# A nanobody against a CMP/dCMP-type deaminase domain-containing protein

The target, a CMP/dCMP-type deaminase domain-containing protein: MSTTPSPSPASTAPGTGREPNAADRDWLALACELAALCPPSATAFSVGAVVVAADGTELARGYSRENDPHDHAEEGALAKVPAGDPRLATATIYSSLEPCARRASRPRPCARLIESAGLRRVVTAWTEPDTFVPDADGTGLLEAAGIPVLTLPDYTAAAQAPNRHLLG

The starting nanobody, numbered sequentially along the chain, like the target: EVQLVESGGGQVETGGSLRLSCQASGSTSSIFYMAWFRQRPGKEREFVATIYRRLGITTYGSSVKGRFTISRDNAKSTVYLQMNSLKPEDTAVYYCYAESIFGSSWGQGTQVTVSS

In silico complex, binder last:
């Protein structure tokens, strides 16, 4: 029988709906910073991602091209969580850029990987531009699957900073 | 909002060192990264160095890499630029820069003059 209150997950715990909380903002800022670790690229955006359990525990983090020139941040982060981890069903993924709906180099786009992993929510700083993937709609794919995508435009500049050489 | 005040500029001989400071105030928890830029005589403002707030990742302009070091003291909301092996080409006004939720902020600049 526990006589101690639950740990204070509100300080790091993601929100549960479409209203972002302070923890969502802090996790998204971290995701945007992770993009600064990406090897430079002339042909792909630099993206950072963090997967966070409902109780505020960080499950994994990743960034573009972390281990392979074709790695996406979300794919790399999700691959670090054991398949079937029950915390994924209520987890939020924070990604500096909208998860992709199409990939030239691999069969499953990040939006499909997020859907199949069963995540509850996506929080992002920046909508995917058409620069490299025309007509991308990762948000539409995820929303159709019942996974809300929150875009926080106050974080767009942070997400764009490691990508300025790709933006006209 | 975020306000930035630079200090530590001055005159130094070739081969010497200087340390610049930039203190941020206001909504400093909203800062994503801080940076130094410089404007050499007759030139456009150019990037010198960046430090990210949370992970401390640093990047440098090619002309200063190996000679300059950016660092921070988060408790004082201050970033530093340690400039070693200074050359006459480093003569410039050095500006502190911050990117935050509220947009970009610039300091007023501090003059560095490297004499032969």
């Amino acid at each position: 029988m526990s006589t101690t209150p639950s740990p204070s997950p509100a300080s790091t715990a993601p929100g549960t709906g479409r209203e972002p909380n302070a923890a969502d903002r802090d996790w998204l800022a971290l995701a945007c910073e992770l993009a600064a670790l990406c090897p430079p690229s002339a042909t792909a955006f630099s993206v950072g991602a963090v997967v966070v359990a409902a109780d505020g525990t960080e499950l994994a983090r990743g960034y573009s091209r972390e281990n392979d020139p074709h790695d996406h941040a979300e794919e790399g982060a999700l691959a670090k969580v054991p398949a079937g981890d029950p915390r994924l069903a209520t987890a939020t993924i924070y990604s500096s850029l909208e998860p992709c709906a199409r990939r030239a180099s691999r069969p499953r786009p990040c939006a499909r990987l997020i859907e199949s992993a069963g995540l509850r929510r996506v929080v992002t700083a920046w909508t995917e531009p058409d620069t490299f993937v025309p007509d991308a709609d990762g948000t539409g794919l995820l929303e159709a699957a019942g996974i809300p995508v929150l875009t926080l435009p106050d974080y767009t500049a942070a997400a764009q900073a490691p990508n300025r050489h790709l933006l006209g | 909002e975020v306000q930035l005040v630079e200090s530590g500029g001055g005159q130094v001989e070739t081969g010497g060192s200087l340390r610049l400071s930039c203190q941020a105030s206001g909504s400093t928890s909203s800062i994503f990264y801080m940076a130094w830029f410089r404007q050499r005589p007759g030139k456009e403002r150019e990037f010198v160095a960046t430090i990210y707030r949370r992970l401390g990742i640093t990047t440098y302009g090619s002309s200063v890499k190996g000679r300059f070091t950016i660092s921070r003291d988060n408790a004082k909301s201050t970033v530093y630029l340690q400039m070693n092996s200074l050359k006459p080409e480093d003569t410039a006004v050095y500006y502190c820069y911050a990117e935050s939720i509220f947009g970009s902020s610039w300091g007023q600049g501090t003059q560095v003059t490297v004499s032969s």

Every structure and outcome here was predicted computationally, and none was tested by experiment.

## CDR2 and the helix around target Glu33

The first design changed the nanobody's arginine 54 to isoleucine, and predicted binding was stronger. Arginine had formed a salt bridge with target Asp26. Isoleucine gave that up but kept the packing against Ala29, Leu30 and Glu33, and the backbone hydrogen bond to Glu33. A compact hydrophobic side chain probably suited that stretch of helix better. This design became the reference, the best so far, on which further mutations were made.

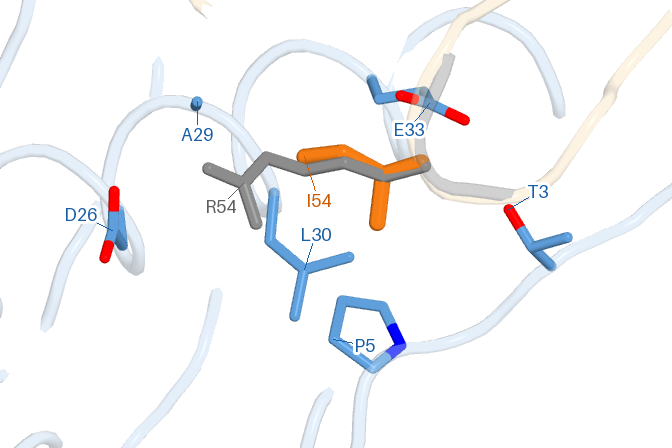
Arginine 54 to isoleucine near target Asp26, Ala29, Leu30 and Glu33, with the old side chain gray, the new one orange and target residues blue. Dashes in these pictures mark polar contacts in a single prediction; the text follows the consensus of the predictions, so the two can differ.

Next came tyrosine 52 to phenylalanine, leucine 55 to methionine and, in CDR3, tyrosine 97 to glutamate. Predicted affinity rose, and all three were carried forward. Phe52 kept tyrosine's contacts with target Glu33 and Ala36 and added Ala161 and Pro162. Met55 touched what leucine had, while Glu97 only grazed target Arg164. That arginine gained packing from the nanobody's Phe47 and a hydrogen bond from Thr50, but lost one from Tyr33. This design alone could not apportion the credit.

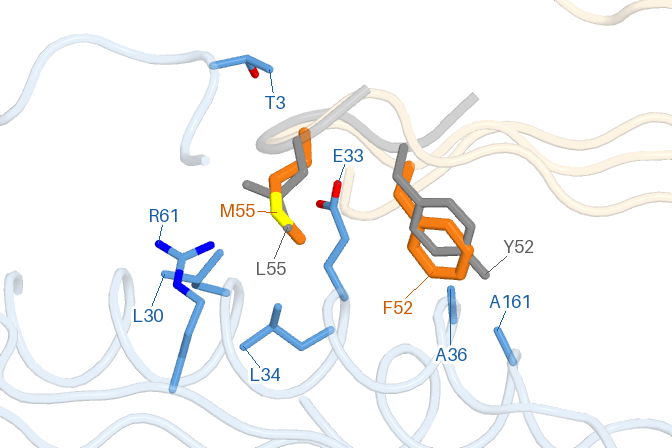
Leucine 55 to methionine and tyrosine 52 to phenylalanine, with target Leu30, Glu33, Leu34, Ala36 and Ala161.

With glycine 56 to proline, the nanobody was predicted to bind worse. Glycine's backbone had hydrogen-bonded to target Glu33, whereas proline, which lacks an amide hydrogen, made no lasting contact. Its rigid ring may also have shifted the loop: the nanobody's Arg53 gained a backbone bond to Glu33, but Met55 lost target Leu34 and Ile57 lost Glu33.

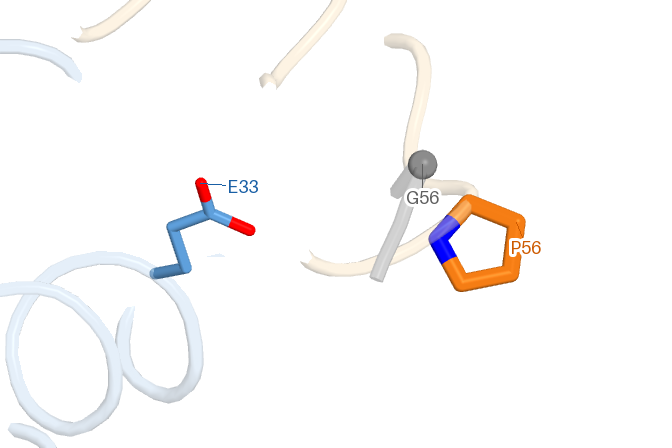
Glycine 56 to proline beside target Glu33.

Methionine 55 to arginine was computed to be strongly unfavorable. The contacts with target Glu33 survived, but the packing against Leu30 and Leu34 disappeared, and the new positive charge sat near target Arg61. Lost hydrophobic contact and repulsion probably both contributed.

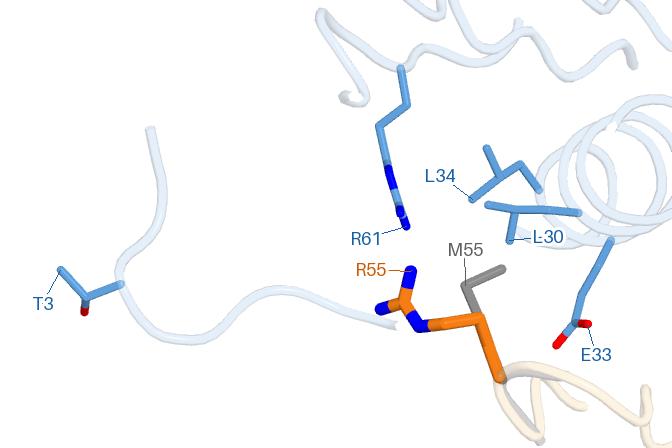
Methionine 55 to arginine among target Leu30, Glu33, Leu34 and Arg61.

## Where CDR1 and CDR2 meet the helices

One design combined phenylalanine 32 to valine, phenylalanine 52 to leucine and arginine 53 to isoleucine. Predicted binding was far weaker, and no reliable complex emerged. In the reference, Phe32 lay against target Tyr155 and Ala158, Phe52 spanned Glu33 to Pro162, and Arg53 hardly met the target. Shrinking both aromatic side chains may have removed too much packing, though no mutation was isolated.

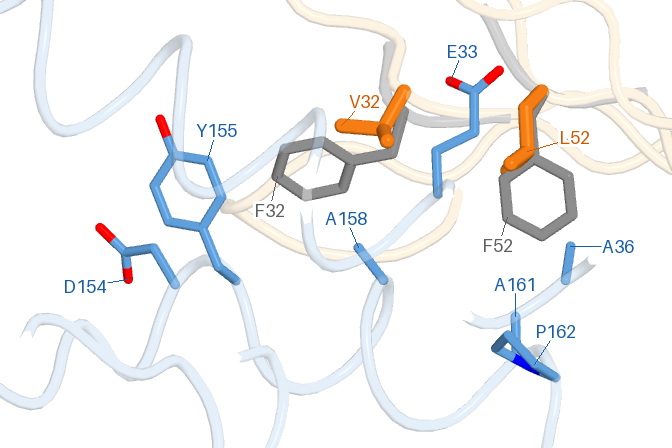
Phenylalanine 52 to leucine and phenylalanine 32 to valine, overlaid on the reference pose near target Glu33, Ala36, Tyr155, Ala158 and Pro162.

## The surface from target Leu30 to Leu37

Isoleucine 54 to lysine, methionine 55 to asparagine and isoleucine 57 to tyrosine were then made together. Predicted affinity fell steeply, and the nanobody could not be placed with confidence. The original side chains had covered a largely nonpolar strip of the target, including Ala29, Leu30, Leu34, Ala36 and Leu37. Charge, polarity or bulk could each have disrupted that fit.

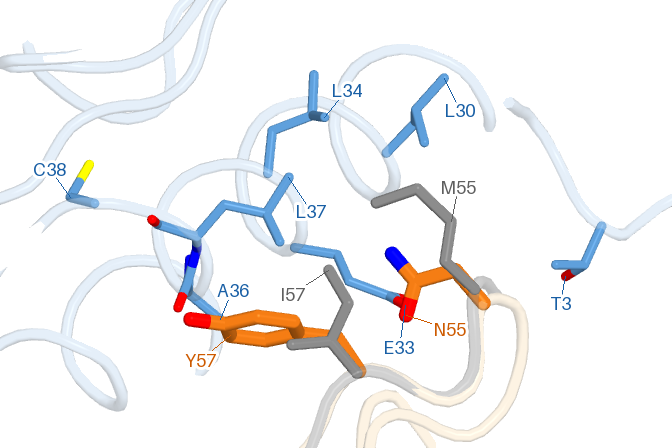
Methionine 55 to asparagine and isoleucine 57 to tyrosine, overlaid on the reference pose along target Leu30, Glu33, Leu34, Ala36 and Leu37.

Methionine 55 to asparagine on its own was also predicted to bind far worse, again without a dependable pose. A short, polar amide was probably a poor substitute against target Leu30 and Leu34. This mutation could have sufficed for the previous result, leaving the effects of Lys54 and Tyr57 unknown.

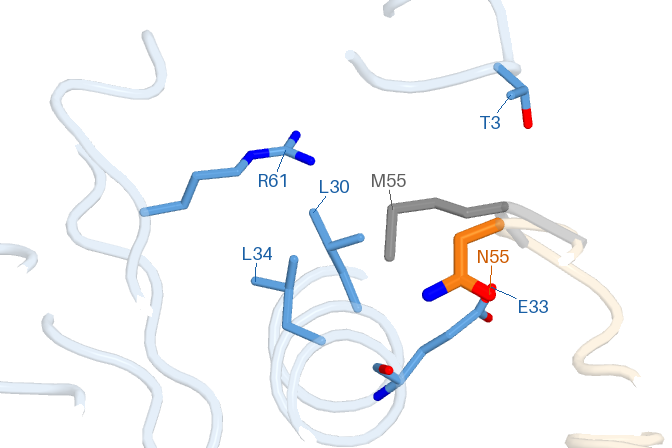
Methionine 55 to asparagine, overlaid on the reference pose near target Leu30, Glu33, Leu34 and Arg61.

Isoleucine 57 to threonine was computed to be favorable, and became the new reference. Threonine kept the packing against target Glu33, Ala36 and Leu37 and added backbone and side-chain hydrogen bonds to Glu33. It branches like isoleucine but carries a hydroxyl, which likely let it serve both the nonpolar surface and the carboxylate. Nearby, Phe52 lost touch with target Ala161.

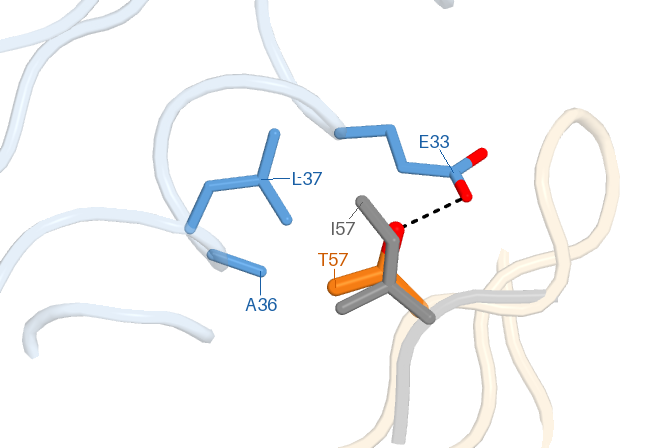
Isoleucine 57 to threonine with target Glu33, Ala36 and Leu37.

## Around target Ala36, Pro162 and Arg61

When phenylalanine 52 was changed to asparagine, predicted affinity dropped sharply, and the binding arrangement became uncertain. The ring had linked target Glu33 and Ala36 with Pro162. Asparagine was probably too small and polar to fill that space.

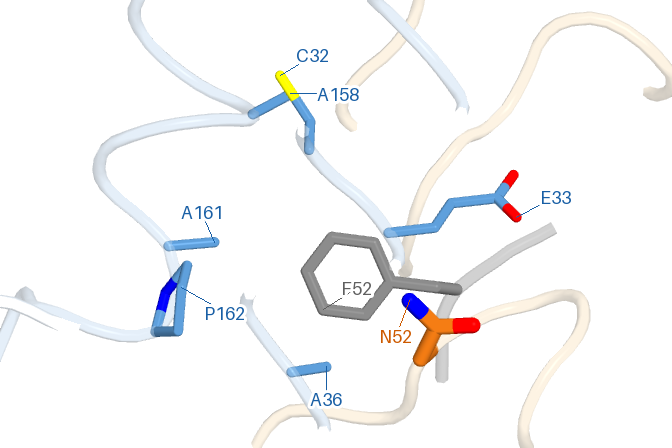
Phenylalanine 52 to asparagine amid target Glu33, Ala36, Ala161 and Pro162.

Phenylalanine 52 to tyrosine, a return to the starting residue, weakened predicted binding. Tyrosine still rested on target Glu33 and Ala36 but no longer reached Pro162, perhaps because its hydroxyl fitted poorly there. This suggested that Phe52 had contributed to the earlier triple mutant's gain.

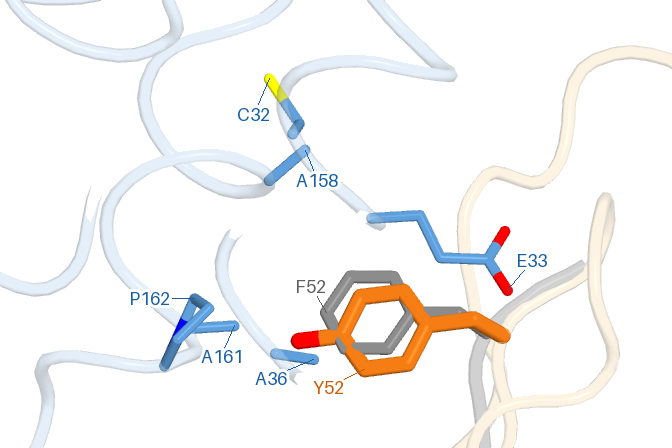
Phenylalanine 52 to tyrosine amid target Glu33, Ala36, Ala161 and Pro162.

Methionine 55 to lysine made predicted binding much weaker. Lysine retained methionine's contacts with target Leu30, Glu33 and Leu34, but, like arginine, brought a positive charge close to Arg61. Touching the same residues was apparently not enough when the side chain ended in a charge.

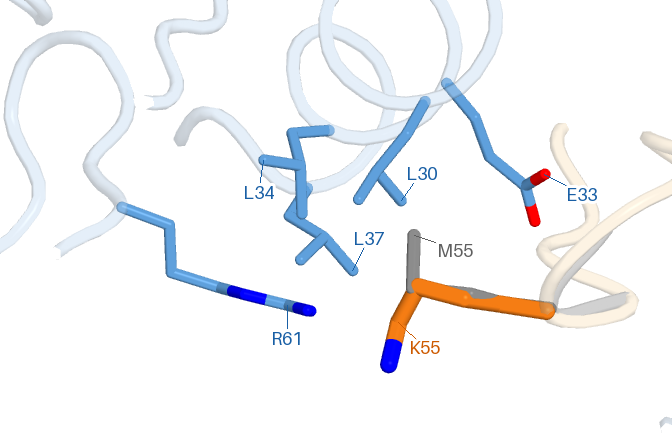
Methionine 55 to lysine near target Leu30, Glu33, Leu34 and Arg61.

Another design joined phenylalanine 52 to tyrosine, threonine 57 to arginine and glutamate 99 to proline. It was computed to be highly unfavorable and yielded no trustworthy pose. Tyr52 alone had cost less, so the other mutations probably added to the damage. Arginine removed the hydroxyl that bonded to target Glu33, and proline may have distorted CDR3 where Glu99 had met target Ala157.

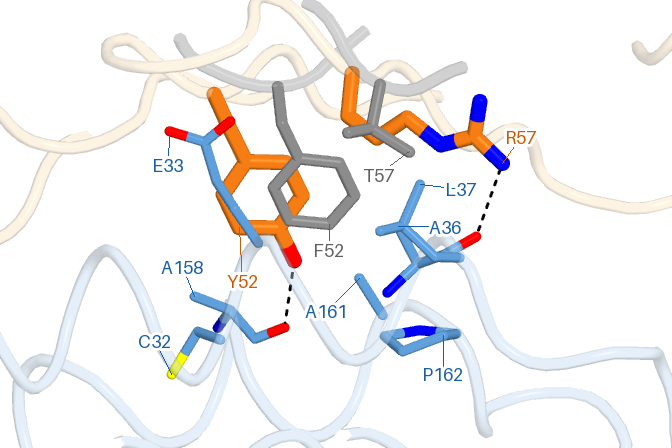
Phenylalanine 52 to tyrosine and threonine 57 to arginine near target Glu33, Ala36, Leu37 and Pro162.

## Target Arg164 and the Leu30 patch

Threonine 50 to alanine left predicted affinity essentially unchanged, and the reference stayed. Threonine had hydrogen-bonded to target Arg164, while alanine made no consistent contact. That bond seemed to contribute little, perhaps because water could replace it.

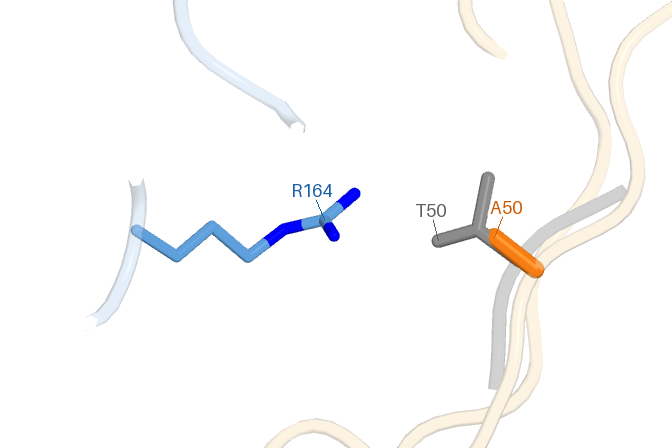
Threonine 50 to alanine beside target Arg164.

The design with methionine 55 to leucine was predicted to bind about as well as the reference, which kept its methionine. Leucine retained target Leu30 and Glu33, including the backbone bond, and traded Leu34 for Pro7. Set beside the arginine, lysine and asparagine results, this pointed to a need for hydrophobic character more than an exact shape.

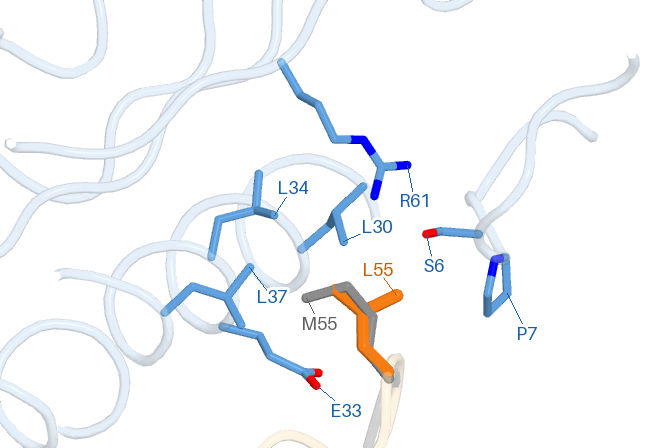
Methionine 55 to leucine with target Pro7, Leu30, Glu33 and Leu34.

## The helix around target Ala157 and Ala161

With glutamate 99 to phenylalanine, predicted affinity fell a long way. Both residues lay against target Ala157, so the local contact did not explain it. Elsewhere, the nanobody's Tyr33 lost target Ala161 and Thr57 lost Leu37, suggesting that the bulky ring had nudged the whole binder.

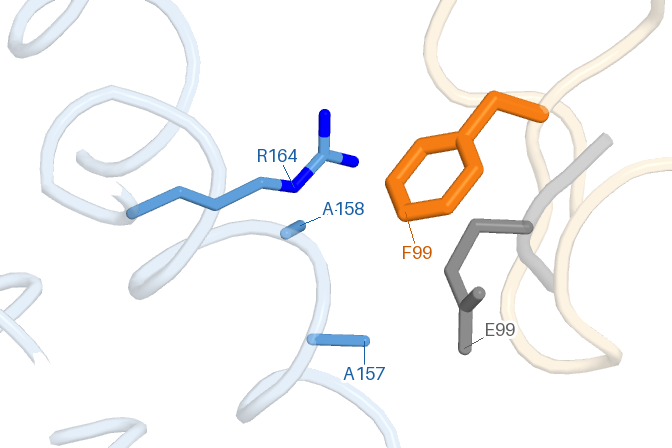
Glutamate 99 to phenylalanine near target Ala157, Ala158 and Arg164.

Tyrosine 33 to aspartate was predicted to bind much worse. In this reference, tyrosine covered target Ala158 and Ala161 and once again hydrogen-bonded to Arg164. Aspartate only brushed Ala161 and Arg164, despite its complementary charge. Thr57 also lost packing and its backbone bond with target Glu33, and Glu99 left Ala157. The ring probably helped seat the wider interface.

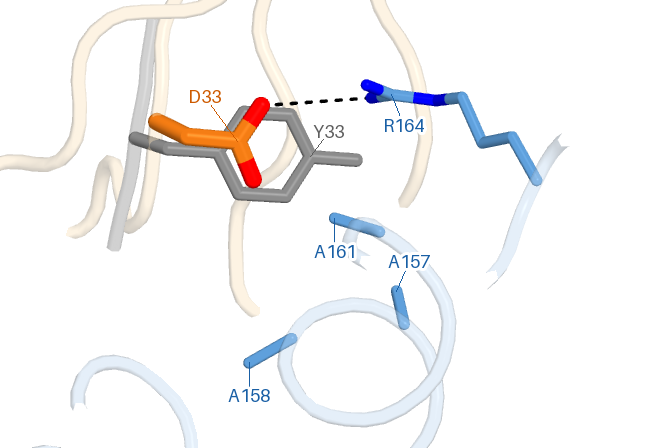
Tyrosine 33 to aspartate near target Ala157, Ala158, Ala161 and Arg164.

## What this target wants

The best design overall was the one that introduced Thr57, and it also carried Phe52, Ile54, Met55 and Glu97. It had a confidently modelled interface and was predicted to bind far better than the start.

Its sequence: EVQLVESGGGQVETGGSLRLSCQASGSTSSIFYMAWFRQRPGKEREFVATIFRIMGTTTYGSSVKGRFTISRDNAKSTVYLQMNSLKPEDTAVYYCEAESIFGSSWGQGTQVTVSS

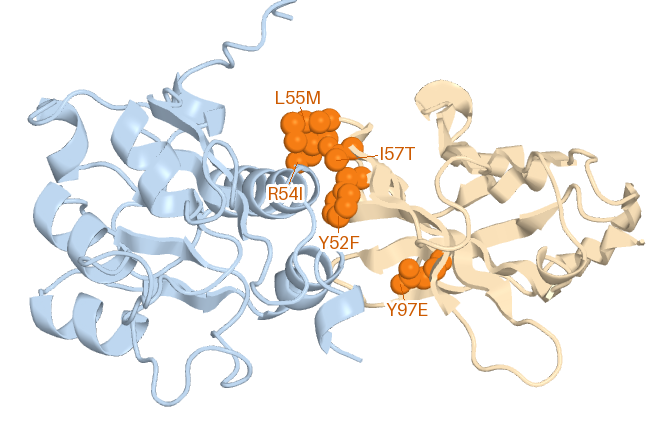
The final complex, with the target pale blue, the nanobody pale orange and the side chains that differ from the start as orange spheres.

The predictions favored a CDR2 that covered the target's nonpolar helix face while hydrogen-bonding to Glu33. That meant isoleucine at 54, methionine or leucine at 55, glycine rather than proline at 56, and threonine at 57. Phenylalanine was preferred at 52, where it reached across to target Pro162.

Along target residues 154 to 164, the predictions favored keeping the nanobody's Tyr33 and Glu99. Its Phe32 and Ile101 packed against target Tyr155, and framework Phe37 and Phe47 against Arg164, though none was tested alone. Thr50's hydrogen bond appeared dispensable, and Glu97's contribution was never isolated.

The predictions argued against positive charge at 55 near target Arg61, short polar or charged side chains at 33, 52 or 55, and a bulky ring at 99.